Engineer: The target is alkylmercury lyase from Actinomycetota. All structures and outcomes here are model predictions, and experiments might show something different.

Target sequence: MDVRLLYFDGCTNWVMAEERLRSALAEVGHGDEPILRVRVETIEDAERLDFIGSPTILIDGTDPFASGTEQPALACRVFTTPDGRDGSPTVAQLVGVLS

Starting binder sequence: GYYPRFEVERDDKGRAYLVVKVYDKNGNLKGTAIIPLDKKDVDNIPIEYKIEEDPPRVLPLRVNGKSYEILI

Predicted complex (target, then binder):
């Protein structure tokens, strides 16, 4: 399994997202799986990496939260959760995509 | 309430991008976004946005026909 967290320094929501992702990995029995951080510095890199905002979470190279219509940007990403709009998926959503 | 400012910036290669800065009523910067633009010369980009809450959580934004949602 390859787990990556792409982030933009101008948005700190990735810290909360990483904590939730570590919790979700532990819950599904992959608690020792490393999370590879990838810093996205330029809009050119965002376009090349299909980075649609901070954080972008890739599981085996695929963003499980992308609808396919999002546009590249260096910004705080909006996630739709059962509890409303947030800067990170919930632990439960992450468990769901890791299962 | 809160208000966005929009500035077009260019890199050394002439590529244009939109810098979005969202300020609160006291003038404090609360959010930043950088969005690529498809055109090199972009003096009159159609920009639509909506702020319905105070404080807003999300800035819905349309730039040159493309939709963005920016968390504040």
């Amino acid at each position: 399994m390859d787990v990556r967290l792409l982030y933009f320094d101008g948005c700190t929501n990735w810290v909360m997202a990483e904590e939730r992702l570590r919790s979700a990995l532990a819950e599904v029995g992959h608690g020792d799986e490393p999370i590879l951080r990838v810093r996205v510095e330029t809009i050119e890199d965002a376009e090349r990496l299909d980075f649609i905002g901070s954080p972008t979470i890739l599981i085996d190279g695929t963003d499980p939260f992308a609808s396919g219509t999002e546009q590249p940007a260096l910004a705080c990403r909006v996630f739709t959760t059962p509890d409303g709009r947030d800067g990170s998926p919930t632990v439960a959503q992450l468990v769901g995509v890791l299962s | 309430g809160y208000y966005p400012r929009f500035e077009v910036e260019r890199d050394d290669k002439g590529r244009a991008y939109l810098v979005v800065k969202v300020y609160d009523k006291n003038g404090n910067l609360k959010g930043t976004a950088i969005i690529p633009l498809d055109k090199k010369d972009v003096d009159n980009i159609p920009i639509e946005y909506k702020i319905e809450e105070d404080p807003p959580r999300v800035l819905p934004l349309r730039v040159n026909g493309k939709s963005y949602e920016i968390l504040i």

After D38K, does the binder bind the target more or less avidly?

Analyst: Apparently neither; predicted binding looks unchanged. Binder position 38 lies in a loop, and neither aspartate nor lysine makes lasting contact with the target, which probably explains why reversing the charge matters so little.

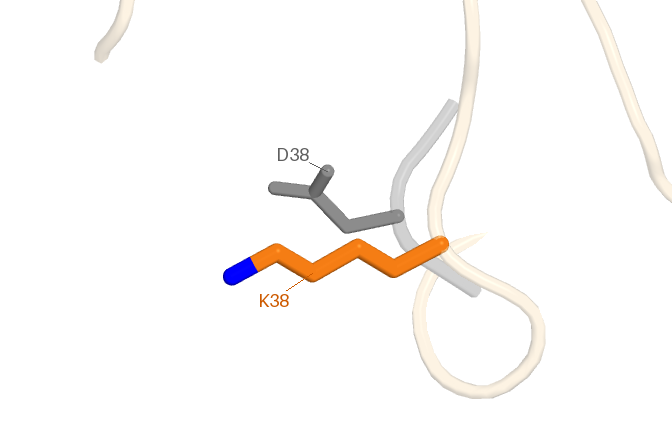
D38K, with no target residue near enough to draw; close-ups show the old side chain in gray, the new in orange and target residues in blue. Dashes in these pictures mark polar contacts in a single prediction; some don't hold up in repeat predictions, and the text doesn't count them.

Engineer: Would swapping the running best for the I35F variant improve our hit against the target?

Analyst: No, a predicted setback. I35, on the binder's third strand, only grazes target A73, and with phenylalanine the binder has no reliable placement. The rigid ring may be too bulky here.

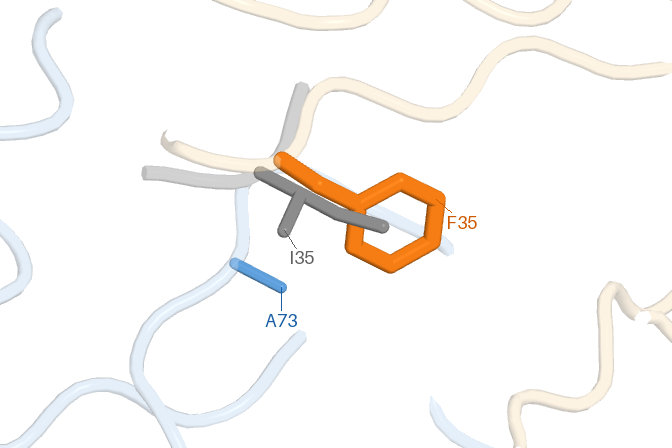
I35F beside target A73.

Engineer: Quick question: does R57K make the binder bind better?

Analyst: No, computed binding stays about the same. In a binder loop, R57 forms a salt bridge with target D86, whereas lysine hydrogen-bonds to the backbone of target R85. One polar contact seems to compensate for the other, and R57 stays.

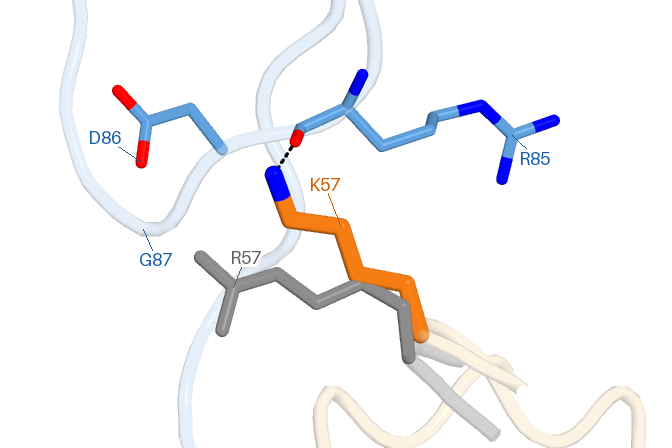
R57K with target R85, D86 and G87.

Engineer: True or false: L71D would boost the binder's affinity.

Analyst: False; predicted affinity goes down. L71, on the binder's sixth strand, rests against target C76 and V78 and shares a backbone hydrogen bond with C76. The aspartate variant finds no convincing position, plausibly because burying a charge against those nonpolar side chains is costly.

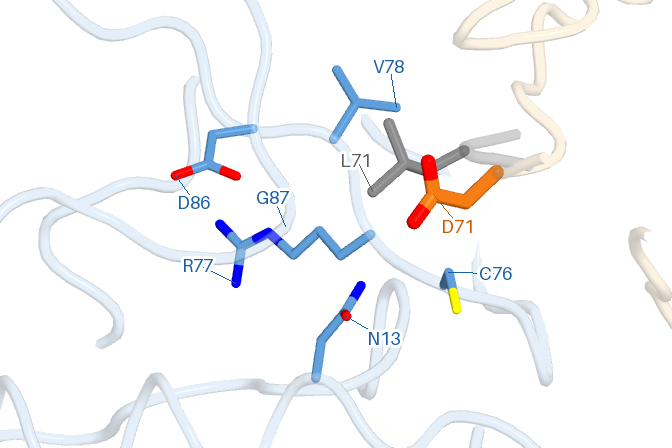
L71D laid onto the earlier design's pose, with target N13, C76, R77, V78, D86 and G87.

Engineer: Evaluate I34F: better binder, worse binder, or equivalent?

Analyst: A far better binder, by prediction. On the third strand, I34 touches target L74 and hydrogen-bonds to it, backbone to backbone. Phenylalanine keeps both interactions and also reaches target F8 and I43, so its ring likely fills a hydrophobic patch that isoleucine leaves partly uncovered. Elsewhere, binder K13 gains a salt bridge with target E44, while binder A33 and P36 meet target A75 and P72, respectively. This variant becomes the running best.

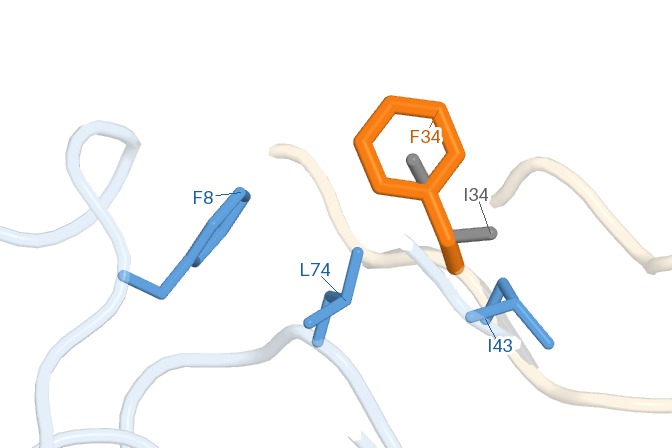
I34F with target F8, I43 and L74.

Engineer: If we swap in the P36S variant, does the binder hold on any differently?

Analyst: Not really; the modelled hold is as before. Binder P36, on the same strand, lies against target I43, E47 and P72. Serine keeps I43 and hydrogen-bonds to E47 but gives up P72, and binder F34 loses touch with I43. The new bond may offset the lost packing. P36 stays.

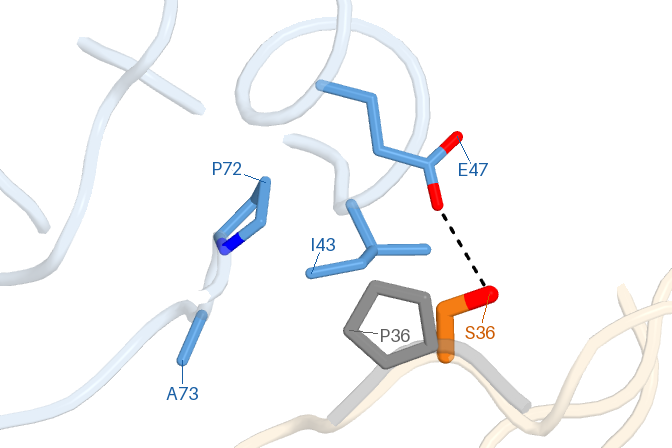
P36S with target I43, E47, P72 and A73.

Engineer: After L71N, is binding more or less avid?

Analyst: Much less avid, the prediction suggests. In place of leucine's contacts with target C76 and V78, there is no dependable bound arrangement. Asparagine is neutral, so aspartate's charge is probably not the whole story: this spot seems to disfavor polar side chains.

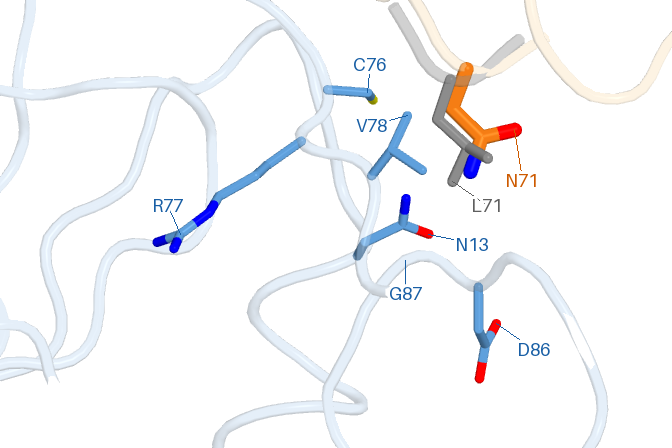
L71N laid onto the earlier design's pose, with target N13, C76, R77, V78, D86 and G87.

Engineer: Would moving to the E69Y variant improve our hit?

Analyst: No, a large predicted setback. E69, on the binder's sixth strand, leans on target V78 and forms a salt bridge with target R85. With tyrosine, the binder's placement becomes uncertain. Losing the charge pair could be responsible, as could the added bulk.

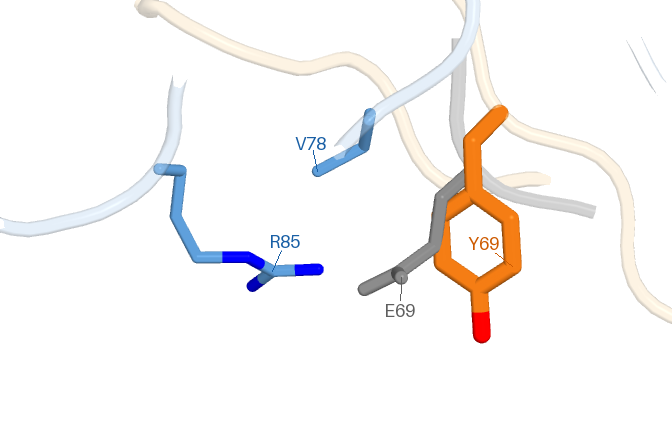
E69Y laid onto the earlier design's pose, with target V78 and R85.

Engineer: Does K13R make the binder bind better?

Analyst: No, it is predicted to bind worse. The binder's loop residue K13 pairs with target E44, but arginine makes no persistent target contact. Both are positive, so the geometry of the side chain presumably matters too.

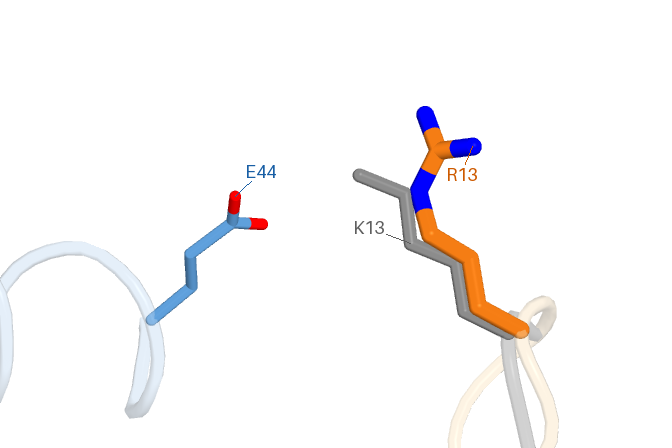
K13R near target E44.

Engineer: True or false: F34N would raise affinity.

Analyst: False; computed affinity falls sharply. Asparagine still touches target I43 and L74 and keeps the backbone bond, but loses target F8. The sixth strand also suffers: binder E69 leaves target V78, binder I70 leaves target A75, and binder L71 loses its backbone bond to target C76. The ring may help seat the whole interface.

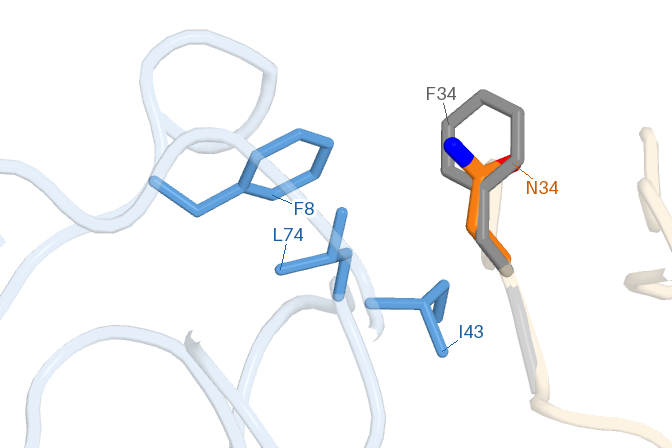
F34N with target F8, I43 and L74.

Engineer: How does I35L rate: better, worse, or equivalent?

Analyst: Better, in the prediction. Binder I35 only brushes target I43 and A73, while leucine settles against A73, although binder P36 loses contact with target E47 and P72. Leucine branches farther from the backbone than isoleucine and is smaller than phenylalanine, which may let it fit more snugly than either. The running best now carries I34F+I35L.

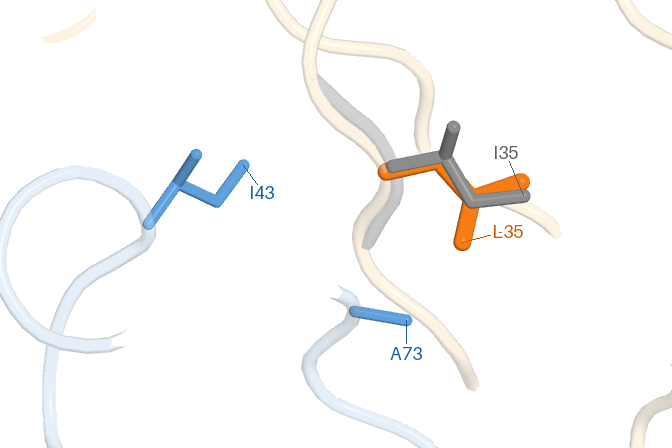
I35L with target I43 and A73.

Engineer: With E69F swapped in, does the binder hold on any differently?

Analyst: Yes, it is predicted to lose much of its hold. Glutamate bridges to target R85, whereas the phenylalanine variant has no trustworthy pose. Both aromatic replacements remove the charge and add a ring, so those effects cannot be separated.

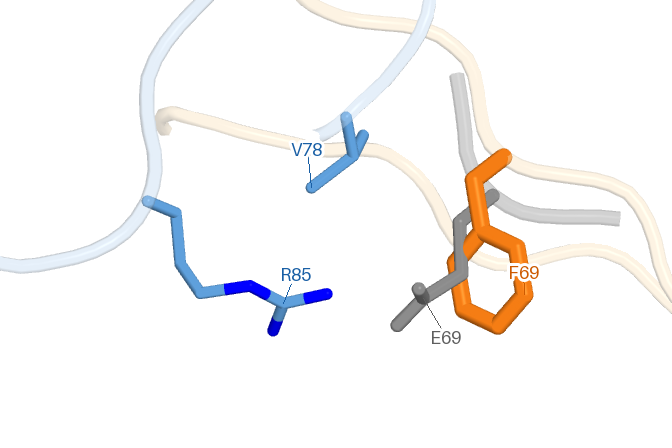
E69F laid onto the earlier design's pose, with target V78 and R85.

Engineer: After G31Q, does it bind more or less avidly?

Analyst: More avidly, the model suggests. G31, on the binder's third strand, has no regular contact with the target, while glutamine reaches target C76. That added packing may explain the gain, and glutamine also generally suits a strand better than glycine. G31Q joins the running best.

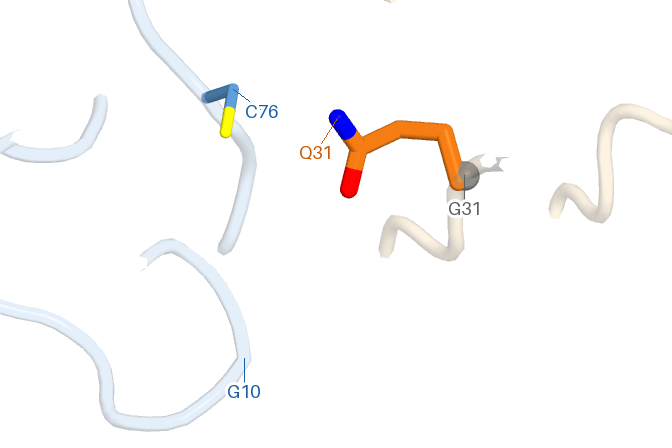
G31Q with target G10 and C76.

Engineer: Would the D54G variant improve on the running best?

Analyst: No, it's a lateral change in predicted binding. Neither residue at this binder loop position engages the target, but the neighbors rearrange. Binder E52 gains a salt bridge with target R85, and binder P56 moves against it. Meanwhile, binder R57 loses its bonds to target R85 and D86, and binder V58 leaves R85. The changes seem to cancel, and D54 stays.

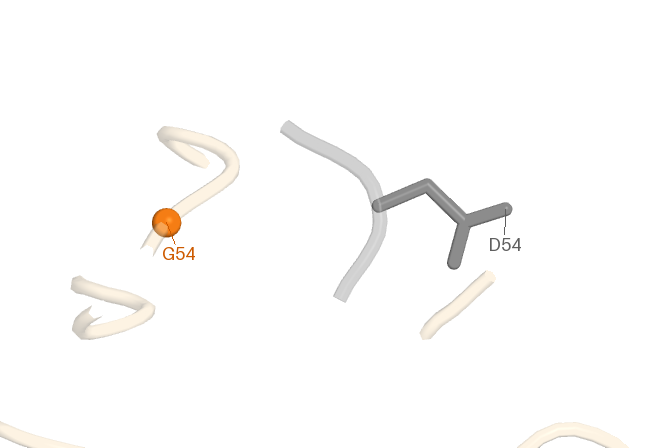
D54G with the old binder laid onto the new pose and no target residue near enough to draw.

Engineer: Does L71I make it bind better?

Analyst: No, modelled binding is worse. Isoleucine keeps the backbone bond to target C76 and leucine's contacts with target C76, V78 and D86, and adds R77, R85 and G87, while binder I70 loses target A75. The contacts do not clearly explain the decline. Isoleucine's branching near the backbone may fit less well, so being hydrophobic seems insufficient here.

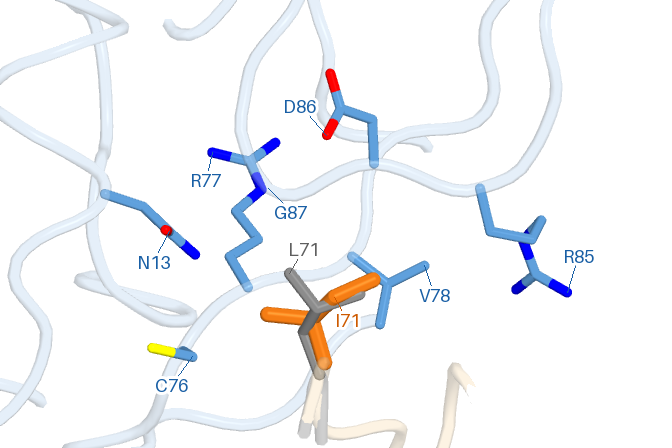
L71I with target N13, C76, R77, V78, R85, D86 and G87.

Engineer: True or false: K21R would boost affinity.

Analyst: False; predicted affinity stays level. On the binder's second strand, neither lysine nor arginine stays in touch with the target. Binder R57 loses its hydrogen bond to the backbone of target R85, at no evident cost. K21 stays.

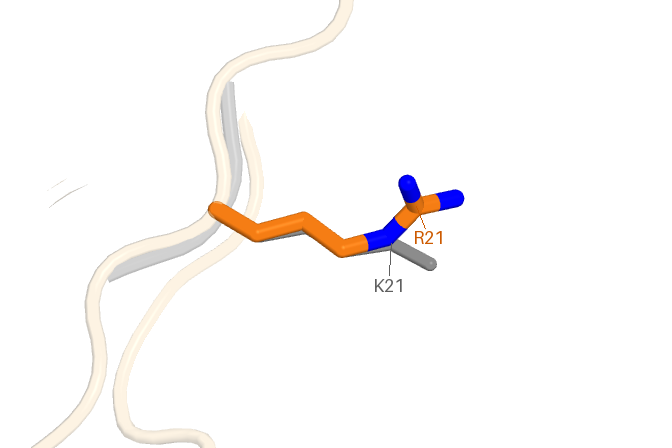
K21R, with no target residue near enough to draw.

Engineer: Evaluate I70M: better, worse, or equivalent?

Analyst: Equivalent, as computed. Binder I70, on the sixth strand, sits against target A75. Methionine only skims target A75, C76 and V78, and binder E69 loses contact with V78. This position seems to tolerate the more flexible hydrophobic side chain, but I70 stays.

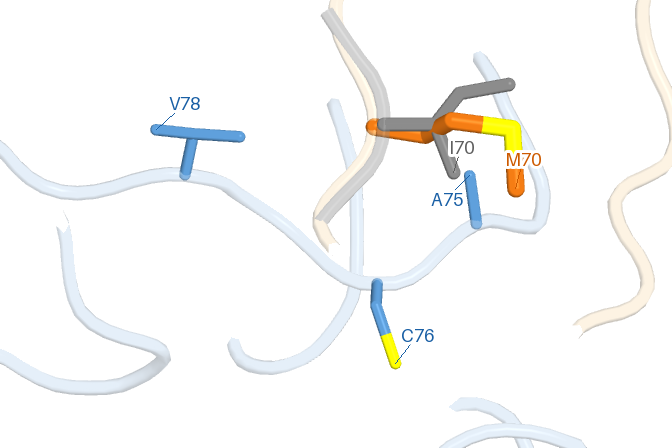
I70M with target A75, C76 and V78.

Engineer: Which design is best overall?

Analyst: The one carrying G31Q+I34F+I35L. It is predicted to bind far better than the start, with a confidently modelled interface.

Final binder sequence: GYYPRFEVERDDKGRAYLVVKVYDKNGNLKQTAFLPLDKKDVDNIPIEYKIEEDPPRVLPLRVNGKSYEILI

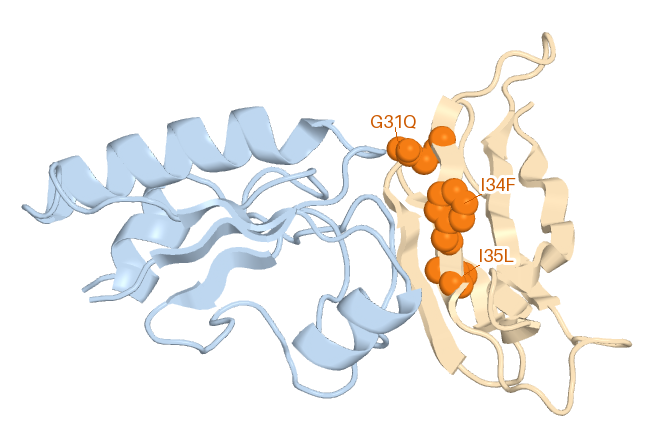
The whole final complex, with the target pale blue, the binder pale orange and side chains that differ from the start as orange spheres.

Engineer: What does this target want from a binder?

Analyst: The predictions favor two binder strands gripping the target loop from Q71 to V78, with backbone hydrogen bonds from binder position 34 to target L74 and from binder position 71 to target C76. They favor phenylalanine at 34 to cover target F8, I43 and L74, leucine at 35 against target A73, glutamine at 31 reaching target C76, and leucine at 71 against target C76 and V78.

Around that core, they favor binder E69 paired with target R85 and binder K13 with target E44. Binder R15 also pairs with target E47, though no variant tests it. The replacements tried at binder positions 21, 36, 38, 54, 57 and 70 make little difference.

The predictions argue against asparagine at binder position 34, aromatic rings at 35 or 69, polar side chains at 71, and assuming that similar residues are interchangeable: both K13R and L71I weaken modelled binding.